The target is a thiol-disulfide isomerase/thioredoxin from Bacillales.

Target sequence: MERIQTEAQYNELIQGDGITVIKYDATWCPDCKTLDKFMPDIMAKHPDKKFFALDVEQLEDVSSQNDVRGIPSLLVYKDGKKIAHLHSKFAKTPGEVSEYLQTLESKQ

Starting antibody Fv, numbered sequentially along each chain: VH: EVQLVQSGAEVKKPGSSVKVSCKASGGTFNTRDISWVRQAPGQGLEWMGGIFPKSGSANYAQKFQGRVTITADESTSTAYMELSSLRSEDTAVYYCARVRPAGFYFDIWGQGTLVTVSS VL: NFMLTQPHSVSESPGKTVTISCTRSSGSFRSNFVYWYQQRPGSAPTTVIYRNTERASGVPDRFSGSIDSSSNSASLTISGLKTEDEADYYCQSGDSDDEYAVFGGGTKLTVL

Computed backbone of the complex, before any changes:
Amino acid sequence: MERIQTEAQYNELIQGDGITVIKYDATWCPDCKTLDKFMPDIMAKHPDKKFFALDVEQLEDVSSQNDVRGIPSLLVYKDGKKIAHLHSKFAKTPGEVSEYLQTLESKQ
Amino acid sequence: EVQLVQSGAEVKKPGSSVKVSCKASGGTFNTRDISWVRQAPGQGLEWMGGIFPKSGSANYAQKFQGRVTITADESTSTAYMELSSLRSEDTAVYYCARVRPAGFYFDIWGQGTLVTVSS
Amino acid sequence: NFMLTQPHSVSESPGKTVTISCTRSSGSFRSNFVYWYQQRPGSAPTTVIYRNTERASGVPDRFSGSIDSSSNSASLTISGLKTEDEADYYCQSGDSDDEYAVFGGGTKLTVL
Repeated sequence: MERIQTEAQYNELIQGDGITVIKYDATWCPDCKTLDKFMPDIMAKHPDKKFFALDVEQLEDVSSQNDVRGIPSLLVYKDGKKIAHLHSKFAKTPGEVSEYLQTLESKQ
Repeated sequence: EVQLVQSGAEVKKPGSSVKVSCKASGGTFNTRDISWVRQAPGQGLEWMGGIFPKSGSANYAQKFQGRVTITADESTSTAYMELSSLRSEDTAVYYCARVRPAGFYFDIWGQGTLVTVSS
Repeated sequence: NFMLTQPHSVSESPGKTVTISCTRSSGSFRSNFVYWYQQRPGSAPTTVIYRNTERASGVPDRFSGSIDSSSNSASLTISGLKTEDEADYYCQSGDSDDEYAVFGGGTKLTVL
């Protein structure tokens, strides 16, 4: 999963074609490490979506402007706008994350 | 370096309201990342509430629900806490503090504002 | 919701070691970290330990934090006690959703 390094890169990626999913995390976060173990399988089931990671301490202003409180969080963007926000409470299992991403397709 | 500077001490009568300000200076931060914590004389710290940065929606501790309003003005880098229907037990020092986006902890604190409620 | 329980006070002589406990009633410090604050009389709190064990910048290495999963507790340990360590100490943690903060009742440390 490619990491976003700058705010300029973030702004560019959310304007891209299709659905962009950004995982907000931190290096010290145990739940983020658990999510990392099952994310490859999830991504393989969603080849129509682009996935990136973002460190909340490196890009603190981006994280704050997107209302990220708990980590990990999965935020979904289309046409430069946040269209969905999976809060950390609901990002604990592969089933939760898969259902979330499938639900986005039924509404879009 | 970021600093939080609060408004001055206030003396209020029971049944009135108080509005405390918290101005950020010396750096960049989101004023919506401000929480409010109070401390009655000789007592411990008590979290009152805070706001979510983008939505502007607030979370309040259940004890204060209905009496507290927390707001922010980005153009002046100032957060506000208003407590209504004041009682003598609301006499306390009121702190603003910056909550970090992950981990939900407070890394920068204002100097505190003493609010005294007496007849 | 959950509670954090601290002893009301502890005391110890200069140069000795003190431990201040913080017991969590439900949930886990593995999922929602403990943070420790020092408050000197007349002053605002300052962070001394974050994320269970990490010292804040400028905090002497004689301050340390730990957790014990079996008792669902956290500890702040201060070795080589100095008179300037005399303060109130608070533990704090968030709820499972990171939407609410809960403080312990505070512990008054006296250095005799």

All structures and binding changes described here are computational predictions, and none has been checked by measurement.

The first mutant combines heavy-chain G103L + light-chain D98E. In the starting design, G103 in CDR-H3 grazes target W28 and R69, while D98 in CDR-L3 rests against target G70. Predicted binding is weaker. The mutant cannot be placed reliably on the target, so its contacts are unknown. Leucine may crowd a space that suits glycine, but its effect cannot be separated from that of the longer acid.

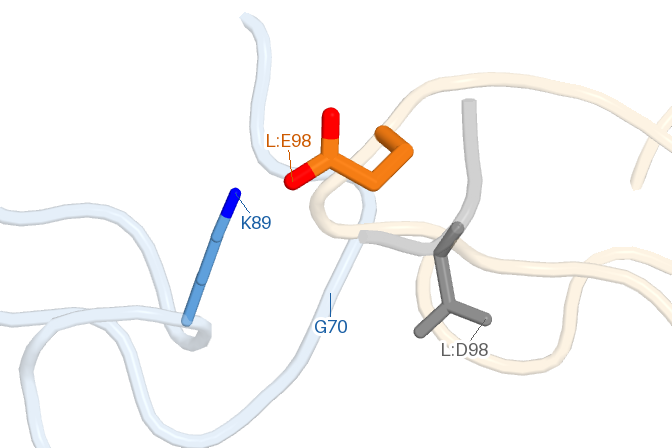
Light-chain D98E is overlaid on the earlier design's pose near target G70 and K89, with the old side chain gray, the new one orange and target residues blue. These views use one predicted model apiece and draw its polar contacts as dashes; the text goes by what most predictions agree on, which may be fewer bonds.

Heavy-chain F52D + K54S alters two CDR-H2 residues, which lie against target R69 and Q65, respectively. The predicted effect is negative, and no dependable bound structure emerges. Both replacements are shorter and probably give up contact surface, a loss that a negative charge near target R69 apparently does not repay.

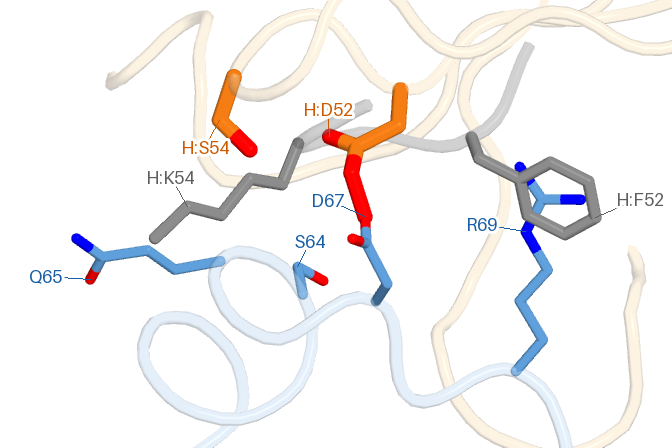
Heavy-chain F52D + K54S is shown with target S64, Q65, D67 and R69.

In heavy-chain A102D + light-chain D97Y, the original CDR-H3 alanine touches target W28 and I71, and the CDR-L3 aspartate forms a salt bridge with target K89. This pair weakens predicted binding and leaves the binding geometry uncertain. Placing a charge against nonpolar side chains could be costly, as could removing the salt bridge, and either or both may be responsible.

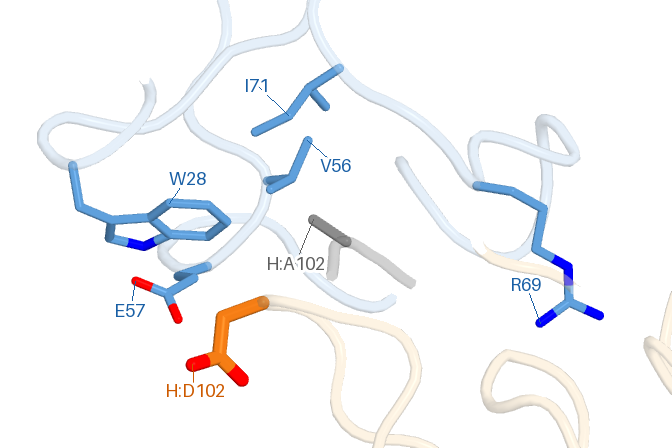
Heavy-chain A102D is overlaid on the earlier design's pose among target W28, V56, E57, R69 and I71.

Light-chain R51L replaces a CDR-L2 arginine that lies against target W28 and pairs with the charge of target E57. Predicted binding is weaker than for the starting design. No trustworthy complex is available to inspect, but leucine cannot form the salt bridge, which is a plausible cause.

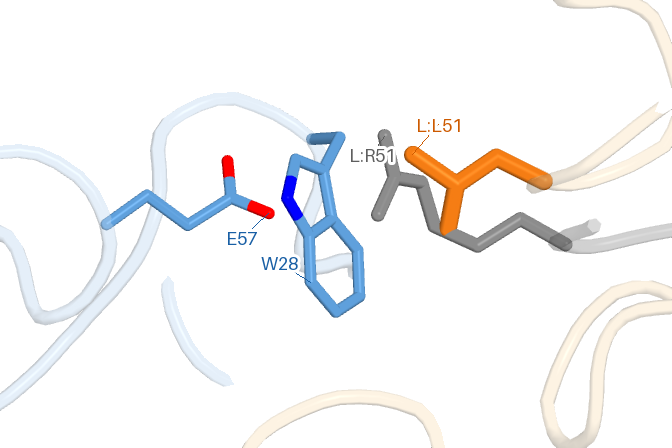
Light-chain R51L is shown beside target W28 and E57.

Light-chain R51W exchanges the same arginine, the partner of target W28 and E57, for a large aromatic residue. The predicted effect is negative, again without a reliable placement, and the starting sequence remains the working design. Together with the leucine result, this suggests that neither aliphatic nor aromatic surface substitutes for a positive charge here.

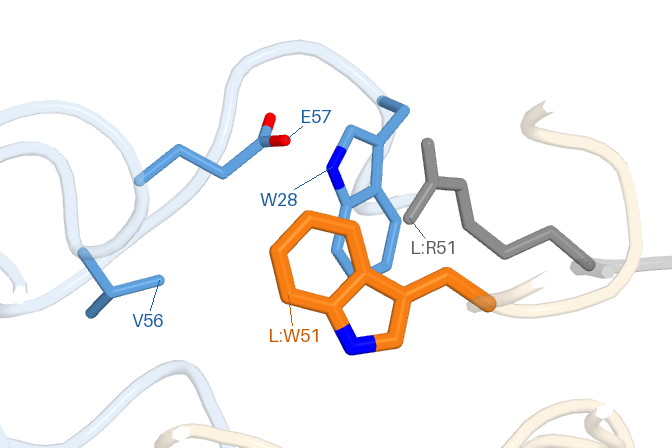
Light-chain R51W is shown with target W28, V56 and E57.

Heavy-chain V99E changes a CDR-H3 valine that makes only glancing contact with target R69. Predicted binding is much stronger, and this mutant becomes the working design. The glutamate lies against target R69 and forms a salt bridge with it, while heavy-chain A102 loses its contact with target W28. The gain probably comes from giving the arginine a complementary charge where valine offers only a short hydrocarbon group.

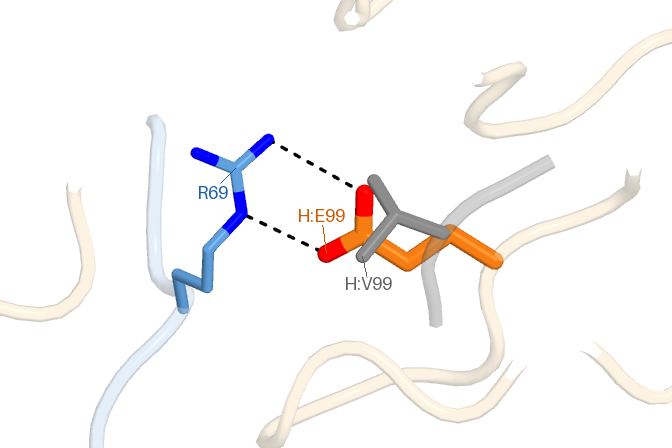
Heavy-chain V99E is shown next to target R69.

Heavy-chain D33A + A102P is made on this background. D33 in CDR-H1, initially paired with target R69, now hydrogen-bonds to target S64, and A102 touches target I71. The predicted effect is positive, and both mutations are carried forward. A33 only brushes target S64 and R69, whereas P102 fits against target W28, V56, E57 and I71. Nearby, heavy-chain R100 gains contact with target E60, and heavy-chain P101 loses contact with target V56. Proline may fill this largely nonpolar patch and stiffen the loop, while removing D33 may ease repulsion with heavy-chain E99. Neither mutation is tested alone, so the credit belongs to the pair.

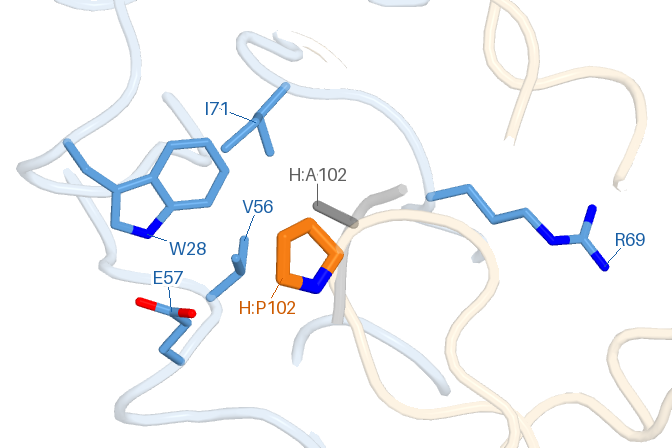
Heavy-chain A102P is shown among target W28, V56, E57, R69 and I71.

Heavy-chain N30S shortens a CDR-H1 residue in faint contact with target Q65. Predicted binding is essentially unchanged, and the mutation is not kept. Serine makes no persistent contact with the target, which suggests that the original one contributes little.

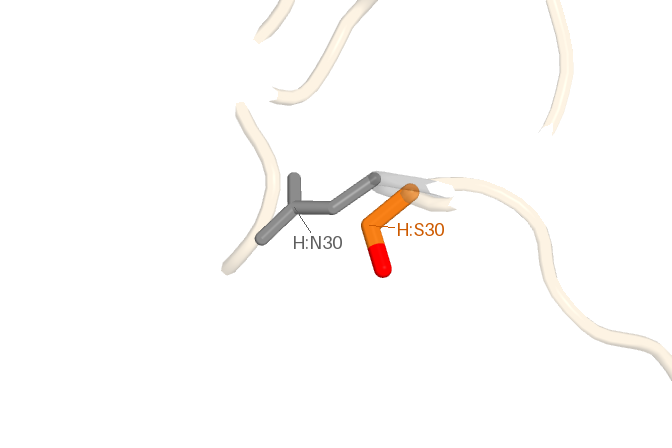
Heavy-chain N30S is shown with no target residue near enough to be drawn.

At the neighboring position, heavy-chain T31S removes a methyl group from a threonine that rests on target D61. The predicted effect is about neutral, so threonine stays. Serine preserves that contact and adds a backbone hydrogen bond with target S64. The methyl group appears dispensable, and the extra bond brings no evident net benefit.

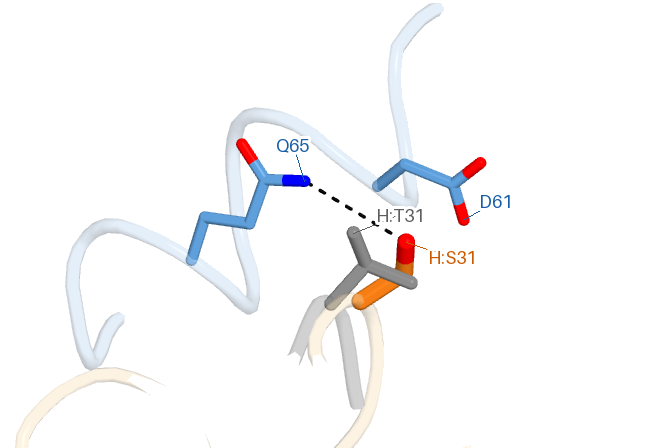
Heavy-chain T31S is shown with target D61 and Q65.

Heavy-chain T28N swaps one small polar residue for another at a CDR-H1 position that just reaches target D61. Predicted binding stays about level, and the working design is retained. Asparagine has no stable partner on the target, as might be expected at the rim of the interface.

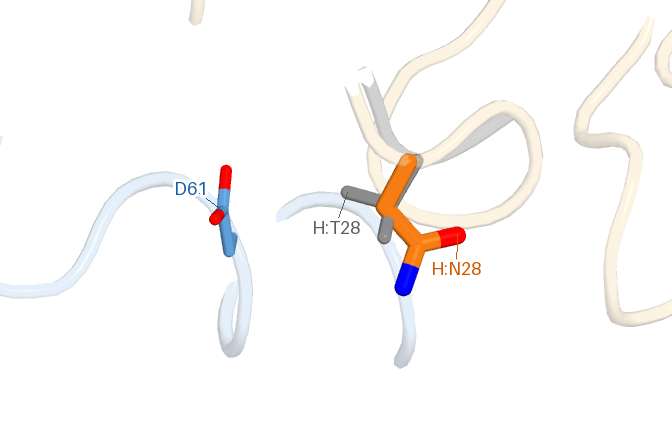
Heavy-chain T28N is shown near target D61.

Heavy-chain E99W + light-chain R30I replaces the glutamate paired with target R69 and a CDR-L1 arginine that has no lasting target contact. The predicted effect is strongly negative. Neither new side chain engages the target steadily, and the salt bridge is gone. Heavy-chain N59 also loses its hydrogen bond to target R69, and heavy-chain R100 and P101 lose their packing against target E60. New contacts, from heavy-chain P101 to target R69 and from light-chain S31 to target D31, do not compensate. The lost charge pair is the likeliest cause, although this mutant cannot exclude a role for R30I.

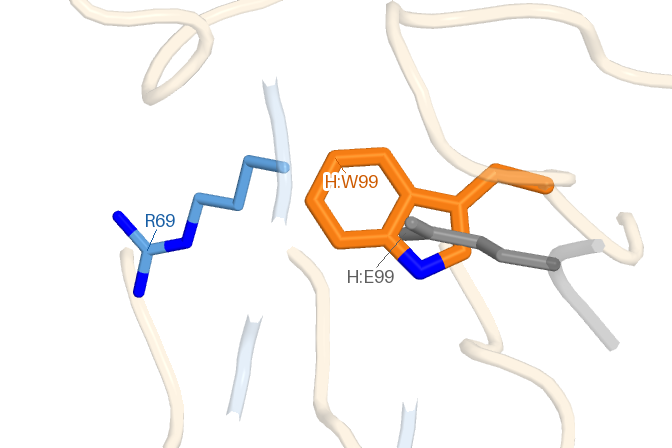
Heavy-chain E99W is shown with target R69.

Heavy-chain E99I changes only the glutamate that pairs with target R69, substituting a branched nonpolar residue. Predicted binding is much weaker. Isoleucine makes no sustained target contact, and heavy-chain R100 and P101 again lose their packing against target E60. Valine, isoleucine and the tryptophan-containing mutant all fare far worse than glutamate, which points to charge more than size. The salt bridge may also help hold the adjoining part of CDR-H3 in place.

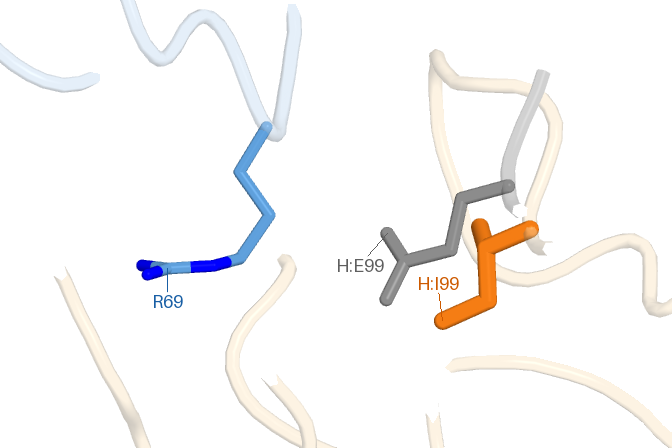
Heavy-chain E99I is shown beside target R69.

Heavy-chain P102V + F104L alters two CDR-H3 residues: the proline contacts target W28, V56, E57 and I71, and the phenylalanine lies against target R69. The predicted effect is negative, so both original residues stay. V102 keeps the nonpolar contacts but no longer reaches target E57, and L104 still touches target R69. Heavy-chain R100 loses its packing against target E60, and light-chain D98 loses a hydrogen bond to target S88. Proline's rigidity or an aromatic face beside the arginine may matter beyond simple hydrophobicity, but the two effects are not separated.

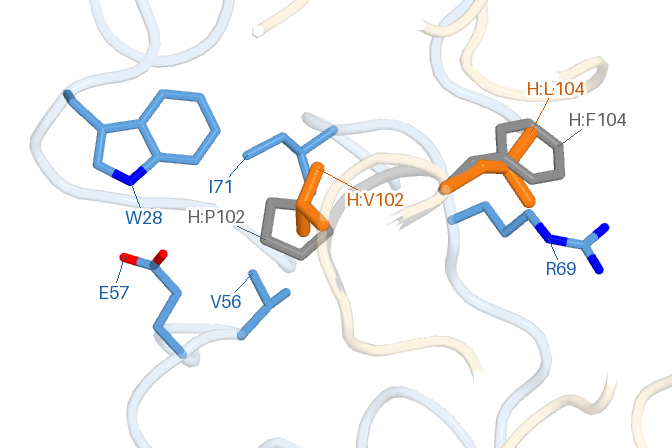
Heavy-chain P102V + F104L is shown with target W28, V56, E57, R69 and I71.

Heavy-chain T28Y puts an aromatic ring in place of the threonine that skims target D61. There is no appreciable change in predicted binding, and the mutation is set aside. Like asparagine, tyrosine finds no steady contact, so this position seems to tolerate quite different side chains.

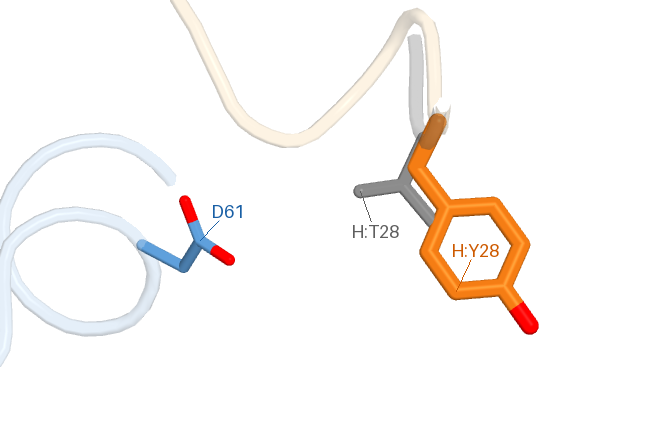
Heavy-chain T28Y is shown near target D61.

Light-chain F33H replaces a CDR-L1 phenylalanine that sits against target W28. Predicted binding is stronger, and the mutation joins the working design. Histidine sits against the same tryptophan, so the contacts do not explain the gain. A smaller, more polar ring may simply suit this site better.

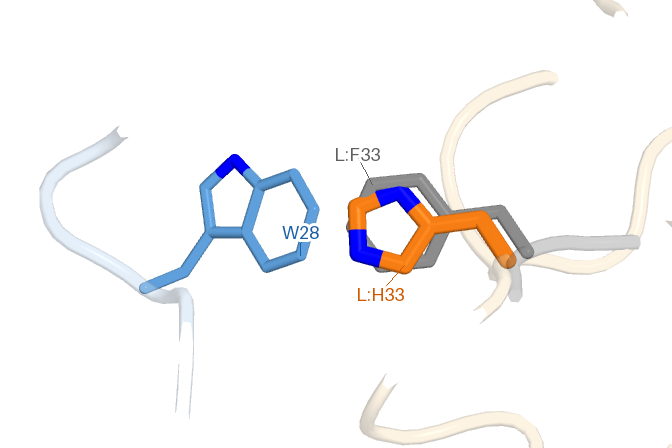
Light-chain F33H is shown beside target W28.

The best design overall carries heavy-chain D33A + V99E + A102P and light-chain F33H. Its predicted binding is much stronger than that of the starting design, and its interface is modelled with confidence.

Final sequence: VH: EVQLVQSGAEVKKPGSSVKVSCKASGGTFNTRAISWVRQAPGQGLEWMGGIFPKSGSANYAQKFQGRVTITADESTSTAYMELSSLRSEDTAVYYCARERPPGFYFDIWGQGTLVTVSS VL: NFMLTQPHSVSESPGKTVTISCTRSSGSFRSNHVYWYQQRPGSAPTTVIYRNTERASGVPDRFSGSIDSSSNSASLTISGLKTEDEADYYCQSGDSDDEYAVFGGGTKLTVL

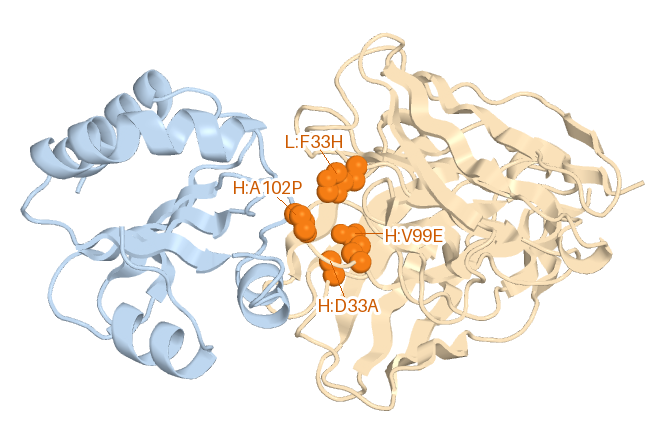
The final complex is shown with the target pale blue, the binder pale orange and the side chains that differ from the start as orange spheres.

The predictions favor, above all, a binder that surrounds target R69. The clearest preference is for glutamate at heavy-chain 99. In the final model it is supported by the aromatic rings of heavy-chain F52 and F104, a hydrogen bond from heavy-chain N59 and a backbone hydrogen bond from heavy-chain G103. Around target W28, V56 and I71, compact rings are favored: proline at heavy-chain 102, introduced together with alanine at heavy-chain 33, and histidine at light-chain 33 against the tryptophan.

Complementary charges complete the modelled interface. Light-chain R51 pairs with target E57, heavy-chain R100 with target E60, heavy-chain R32 with target E60 and D61, and light-chain E99 with target K89, although only R51 among these is tested by mutation. The substitutions tried at heavy-chain 28, 30 and 31 make little difference. The predictions argue against nonpolar residues at heavy-chain 99 or light-chain 51. With less certainty, because the evidence comes from paired mutations, they also disfavor aspartate or valine at heavy-chain 102, bulk at heavy-chain 103, and loss of the aromatic rings beside target R69.